The starting design is a 63-residue minibinder that lies along the strands of a cupin type-2 domain-containing protein from Cyanophyceae. Its second strand pairs with a target strand through backbone hydrogen bonds, while its first strand, the loop that follows and its C-terminal tail rest on the neighboring surface. All structures here are computed, so every effect on binding is a prediction and not a measurement.

Target sequence: MTAIAPNNATFTTQLKTLIEYPASGVLSKVVLQDKACQYTLFCLAADTDISEHTAPRNATVNVIEGRGILTLEGKEIILEPGVFVFMPGSAPHSLKAEENLAFLLTFSENPKAN

Starting binder sequence: ELYLIFARNKPSSFSIGSEEIEFELVSKNKVEFTADGKKYTLEKGKTVKVTVDGEEYELEWLQ

Predicted structure:
């Protein structure tokens, strides 16, 4: 069963049912994508890290389950269920999963980029 | 355009449509993968056009 939503239609899903942890590393699933936004479910196995980087779009993290640490602009934020983070475009960040960690990542168009 | 984010020094895969794409690191900044039976390469910071289930996507490796 695919996890991808139809474009430009109303859509509902239970994100927890889409969570799938790989034996090692990260599995990401596109939940919904249009011209302005990308909604991606990230499933990180424990002890997986994502190196510091930037993105041109604004992003949010909505933690669904697990625990980890997001370093955002040099400051550590504890990721645990219910945590919401907004990262403006170009803000450097890195992430380490302490447990199996699942979150919804949203990229949105940066209205002030240009 | 779809942004891709990879794990450091561990496997990364990406699910879109009915396809799960596993990325193979072939050099520090280059990965290879197969989607719908076709082989692609992608360099860090660059884009590649990929067809999955009859839909075209432009993928960009951010990290």
């Amino acid at each position: 069963m695919t996890a991808i939503a139809p474009n430009n239609a109303t859509f509902t899903t239970q994100l927890k049912t889409l969570i799938e942890y790989p034996a090692s590393g990260v599995l990401s699933k596109v939940v919904l994508q249009d011209k302005a936004c990308q909604y991606t479910l990230f499933c990180l196995a424990a002890d997986t890290d994502i190196s510091e980087h930037t993105a041109p779009r604004n992003a949010t993290v909505n933690v669904i389950e697990g625990r980890g640490i997001l370093t955002l602009e040099g400051k550590e934020i504890i990721l645990e269920p219910g945590v919401f983070v907004f990262m403006p475009g170009s803000a450097p960040h890195s992430l380490k999963a302490e447990e199996n960690l699942a979150f919804l990542l949203t990229f949105s168009e940066n209205p002030k980029a240009n | 355009e779809l942004y891709l984010i990879f794990a450091r020094n561990k496997p990364s895969s990406f699910s879109i449509g009915s396809e799960e794409i596993e990325f193979e690191l072939v050099s520090k900044n280059k990965v290879e993968f197969t989607a719908d039976g076709k082989k692609y390469t992608l360099e860090k910071g660059k884009t590649v056009k990929v067809t999955v289930d009859g839909e075209e996507y432009e993928l960009e490796w951010l990290q």

Each trial ranks a variant against the baseline, the best design up to that point.

The first trial, L62V, shortens a leucine in the binder's tail that rests against target Ala55. The predicted effect is strongly negative, and the variant cannot be placed on the target with confidence. Valine may lack the reach to cover this spot.

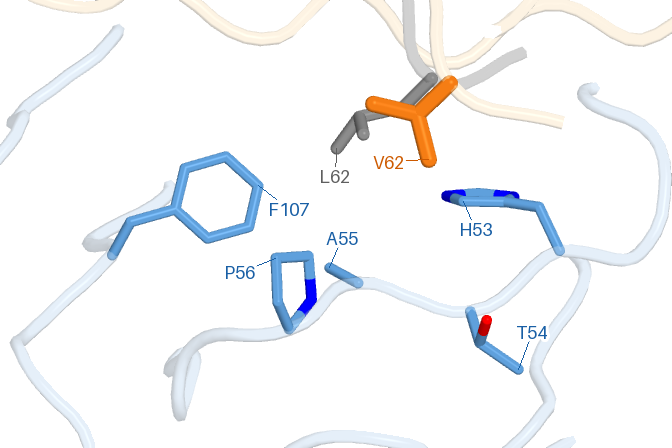
L62V laid onto the baseline pose near target His53, Ala55 and Phe107, with the old side chain gray, the new one orange and target residues blue. Here and below, any dashes link polar atoms that lie close in one sampled model; the text counts only contacts that most of the models share.

R8T replaces a binder loop arginine that meets target Asp49 through backbone hydrogen bonding, packing and a salt bridge, and also hydrogen-bonds to target Ser51. Predicted binding is improved, and the variant becomes the baseline. Thr8 gives up the salt bridge, keeps the other contacts and adds a hydrogen bond to the Ser51 backbone. Elsewhere, binder Ile5 trades target Phe107 for His53, binder Leu62 reaches Phe107, and binder Gln63 pairs with the backbone of target Thr54. The short hydroxyl side chain may let the loop and tail settle more snugly.

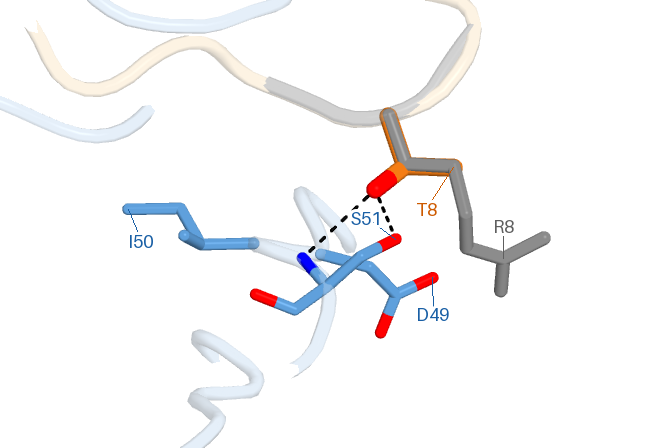
R8T beside target Asp49, Ile50 and Ser51.

Binder Tyr3 lies against target Pro56, Arg57 and Phe107, and its backbone hydrogen-bonds to target Gln38. Exchanging it for glutamine, Y3Q, is strongly disfavored by the calculation, which finds no reliable binding mode. A flexible amide probably cannot replace the broad face of an aromatic ring.

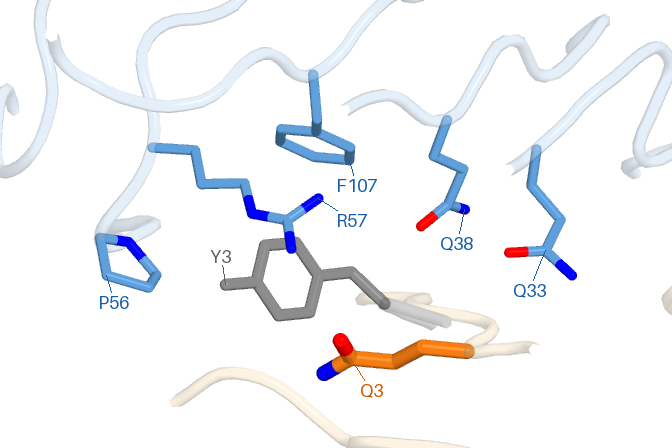
Y3Q laid onto the baseline pose among target Gln38, Pro56, Arg57 and Phe107.

F14V removes a ring from the binder's second strand, where it covers target Ser28 and Val30. Predicted binding is greatly reduced, and the arrangement of the complex becomes uncertain. Valine generally suits strands, so lost nonpolar bulk is a likelier cause than backbone preference.

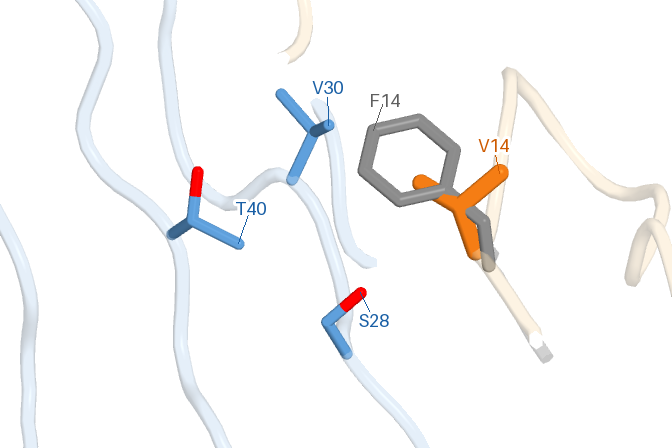
F14V superimposed on the baseline pose near target Ser28, Val30 and Thr40.

L62I substitutes an isomer for binder Leu62, which now touches target Ala55 and Phe107. The mutation is predicted to be highly deleterious, leaving no dependable pose. Since the size is the same, shape appears to matter: isoleucine, like valine, branches next to the backbone, whereas leucine branches one carbon farther out.

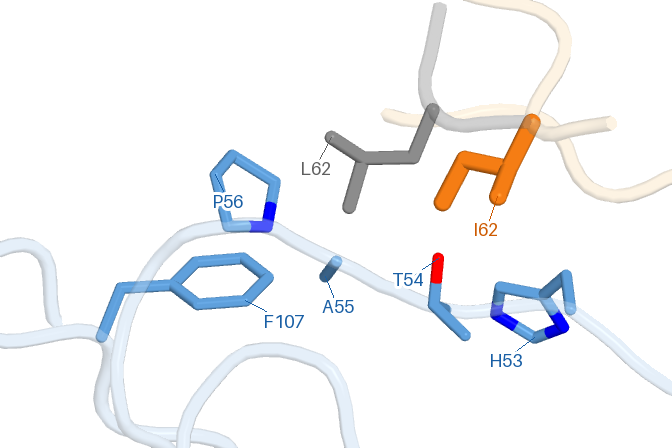
L62I near target His53, Ala55, Pro56 and Phe107.

In the binder's loop, F6V replaces a phenylalanine that only grazes target Val26 and Ile50. The predicted effect is strongly negative, with no well-defined complex. Such light contacts do not explain the loss, though the ring may support the binder's own fold.

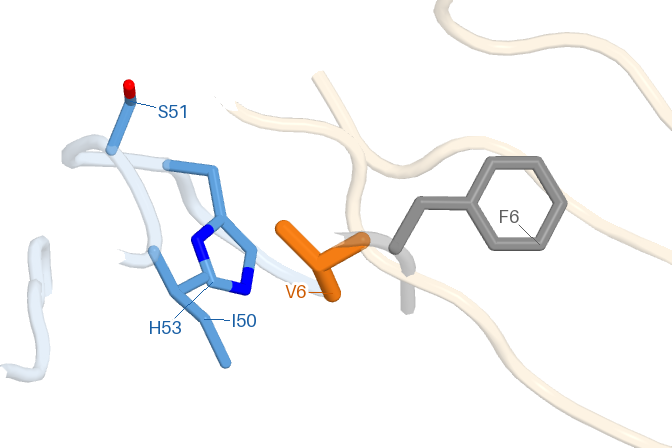
F6V with target Ile50, Ser51 and His53.

I16Q puts a polar amide in the binder's second strand, where isoleucine makes marginal contact with target Ile4 and Val30. The calculation heavily disfavors it and cannot settle on a placement. Again the interface offers little explanation, and the isoleucine may chiefly stabilize its own strand.

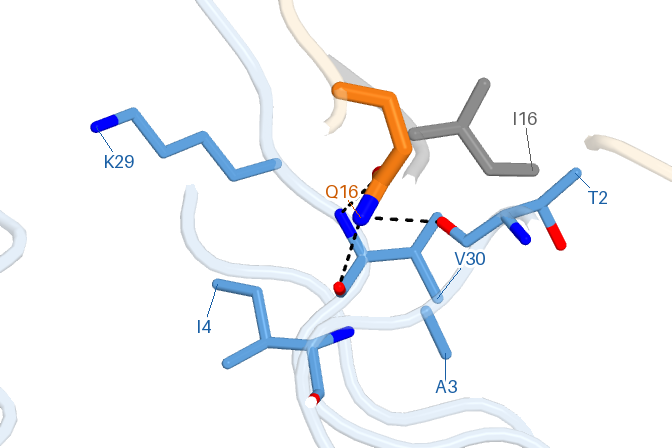
I16Q near target Ile4, Lys29 and Val30.

The next trial combines S12E and E20R. Binder Ser12 brushes target Val26, while binder Glu20 rests on target Leu27, close to the like charge of the target's own Glu20. Predicted binding is sharply reduced, and no trustworthy pose emerges. Reversing the charge could in principle relieve repulsion, but the effects of the two mutations cannot be separated.

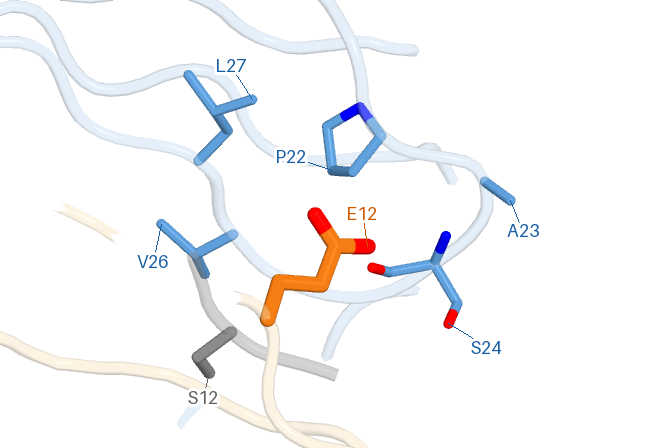
S12E near target Ser24, Val26 and Leu27.

Q63R alters the binder's C-terminal residue, whose backbone hydrogen-bonds to that of target Thr54. It is predicted to be strongly deleterious, and the binder's position becomes uncertain. Arginine could make the same backbone bond, so that contact alone does not account for the result.

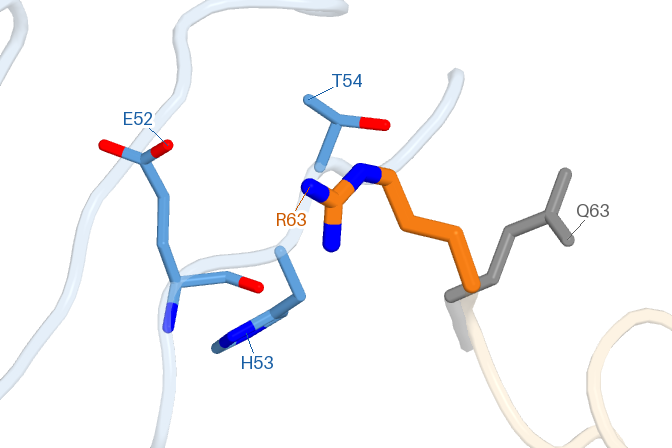
Q63R laid onto the baseline pose beside target Glu52, His53 and Thr54.

S12F changes binder Ser12 alone, bringing a large ring to its faint contact with target Val26. The predicted effect is strongly negative, without a credible bound arrangement. Both variants with a larger residue here fare badly, which suggests limited room, although only this one isolates the position.

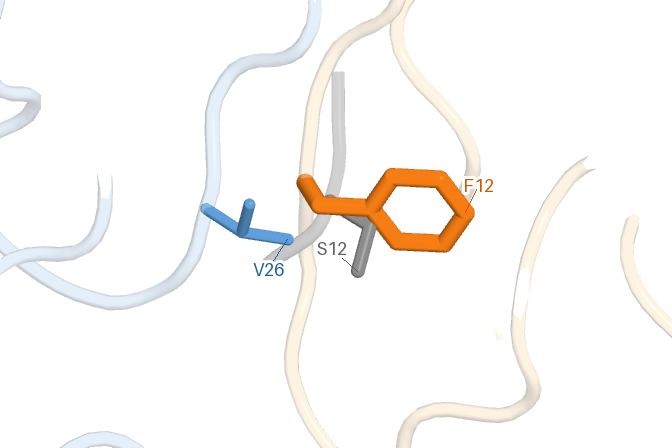
S12F superimposed on the baseline pose next to target Val26.

E1Q and T8R are made together. Binder Glu1 scarcely reaches target Gln38, and binder Thr8 engages target Asp49 and Ser51. The pair is favored by the calculation and carried forward. Gln1 makes a backbone hydrogen bond to target Gln33, Arg8 recovers the Asp49 salt bridge while the bonds to Ser51 are lost, and binder Ile5 regains target Phe107. The new baseline differs from the start only by E1Q and outranks it, so glutamine appears helpful, perhaps through the new bond or the removal of a negative charge. Whether arginine or threonine is its better partner remains untested.

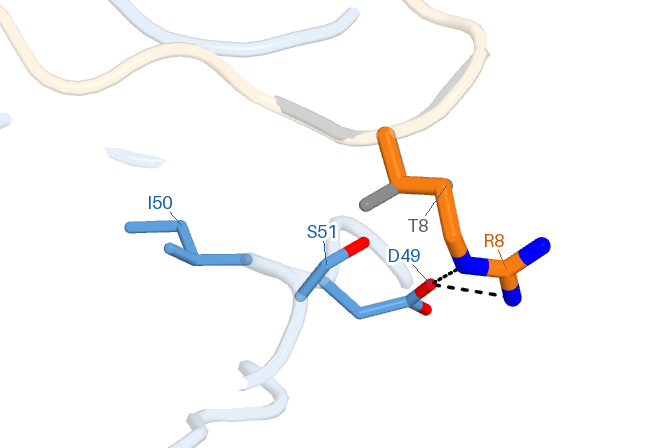
T8R beside target Asp49, Ile50 and Ser51.

A7S and I16F enlarge two lightly engaged binder residues. Ala7 skims target Gly25, Val26 and the stretch from Thr48 to Ile50, and Ile16 sits at the edge of target Val30. Predicted binding is greatly reduced, with no reliable model of the complex. A hydroxyl in a narrow space or an oversized ring on the strand could be responsible, but neither is tested alone.

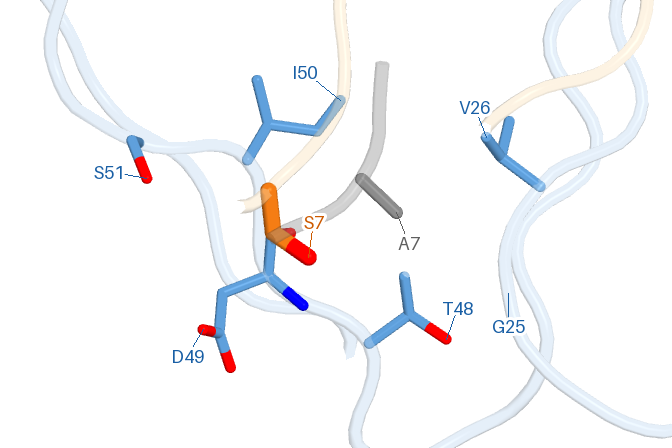
A7S laid onto the baseline pose among target Gly25, Val26, Thr48, Asp49 and Ile50.

Y3W and I5F both add aromatic bulk. Binder Tyr3 contacts target Pro56, Arg57 and Phe107, and binder Ile5 contacts target Phe42, Ile50 and Phe107. The combination is strongly disfavored by the calculation and has no clear placement. Two larger side chains may overfill the space around Phe107, though either alone might do the damage.

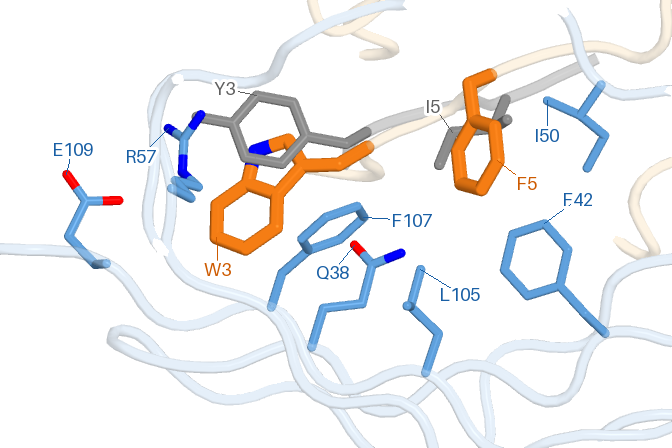
Y3W and I5F with target Gln38, Phe42, Ile50, Arg57 and Phe107.

L62H puts a polar ring where binder Leu62 meets target Ala55 and Phe107. The predicted effect is large and negative. His62 keeps Ala55 but touches target Pro56 in place of Phe107, and binder Tyr3 loses its own contact with Pro56. Together with the valine and isoleucine variants, this suggests that the site needs both the shape and the nonpolar character of leucine.

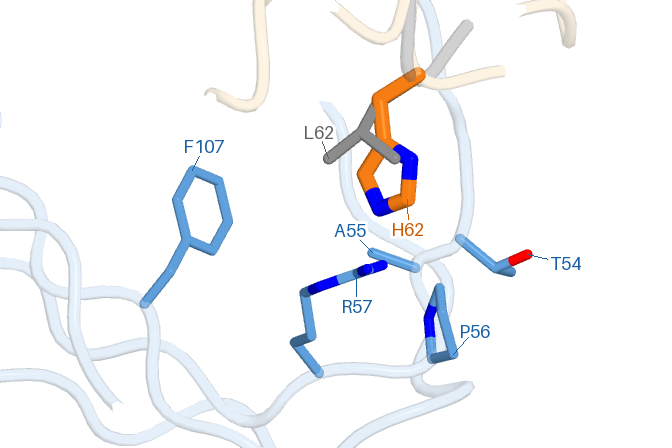
L62H near target Ala55, Pro56, Arg57 and Phe107.

S13T adds a methyl group to binder Ser13, whose backbone pairs with target Val26 and Ser28. Predicted binding is essentially unchanged, and the baseline keeps serine. Thr13 preserves the pairing and gains contact with target Leu27, which apparently adds little at a position held through its backbone.

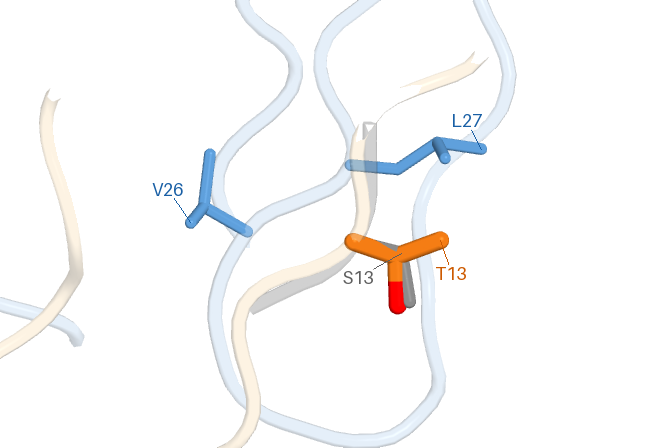
S13T beside target Val26 and Leu27.

Farther along that strand, S15V replaces a binder serine that pairs with the backbone of target Ser28 and Val30 and leans on target Lys29. The mutation is predicted to be strongly beneficial and joins the baseline. Val15 keeps those contacts and adds packing against target Met1. Binder Ile5 loses target Phe107, and the Glu20 residues of the two chains are no longer close. Valine probably steadies the paired strand while offering a nonpolar surface to the methionine and the aliphatic part of the lysine.

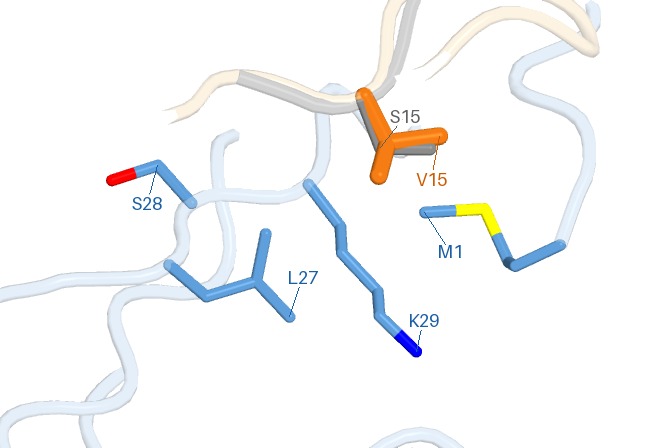
S15V with target Met1, Leu27, Ser28 and Lys29.

L2Q introduces an amide at binder Leu2, which nestles against target Val30, Gln33 and Gln38. Predicted binding is sharply reduced, and the pose is no longer well determined. Despite the neighboring glutamines, the site seems to call for nonpolar packing, presumably against Val30 and the carbon stems of those side chains.

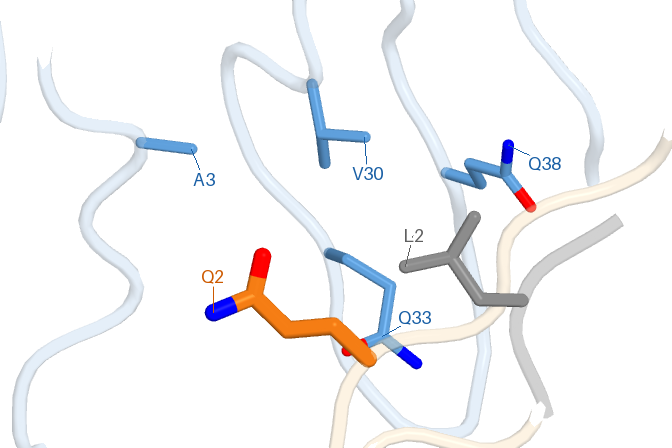
L2Q laid onto the baseline pose among target Ala3, Val30, Gln33 and Gln38.

A7P constrains the binder's loop at Ala7, which lightly touches target Gly25, Val26, Thr48, Asp49 and Ile50. The calculation strongly disfavors it. Pro7 packs against Val26 and Thr48, binder Arg8 gains a hydrogen bond to target Ser51, and binder Phe14 gains contact with target Val30, while binder Glu20 leaves target Leu27. These changes are mostly gains and do not explain the result. Proline may strain the loop, and it also removes a backbone hydrogen-bond donor.

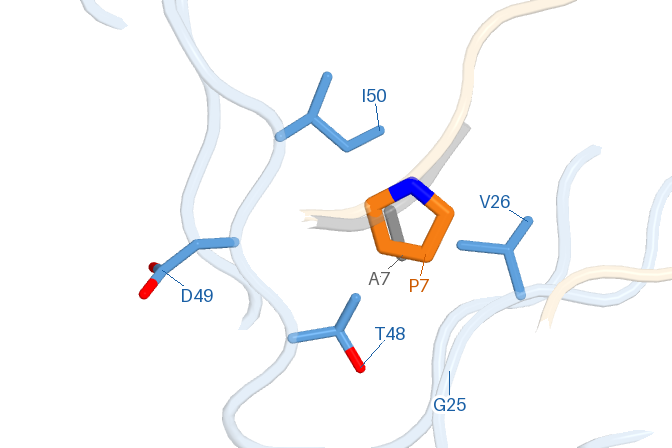
A7P among target Gly25, Val26, Thr48, Asp49 and Ile50.

The best design of the series carries E1Q and S15V, with its original arginine at position 8. Its predicted binding is much improved over the start, and its interface is modeled with confidence.

Final binder sequence: QLYLIFARNKPSSFVIGSEEIEFELVSKNKVEFTADGKKYTLEKGKTVKVTVDGEEYELEWLQ

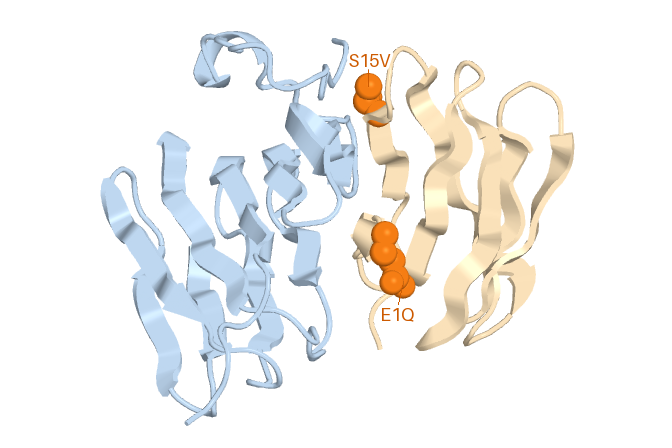
The final complex, with the target pale blue, the binder pale orange and the side chains changed by E1Q and S15V as orange spheres.

Against this target, the predictions favor backbone pairing supported by closely fitted nonpolar side chains. Binder positions 11, 13 and 15 pair with target Val26, Ser28 and Val30. Serine or threonine serves at 13, while valine is much preferred to serine at 15, beside target Met1 and Lys29. Binder position 8 holds the backbone of target Asp49 with either arginine or threonine, and threonine leads in the only direct comparison. At the binder's ends, glutamine is favored over glutamate at position 1 and over arginine at 63.

For packing, the predictions favor binder Leu2 against target Val30, the ring of binder Tyr3 against target Pro56, Arg57 and Phe107, the ring of binder Phe14 over target Ser28, and binder Leu62 against target Ala55 and Phe107. Binder Ile5 covers target Phe42 and Ile50, though it is never varied alone. The changes to avoid in the binder are polar replacements at 2, 3, 16 and 62, branching next to the backbone at 62, shrinking Phe6 or Phe14, bulk at 12 or at 3 and 5 together, and proline at 7. Several of these positions hardly meet the target, so sparse contact is no assurance that a residue can be changed freely.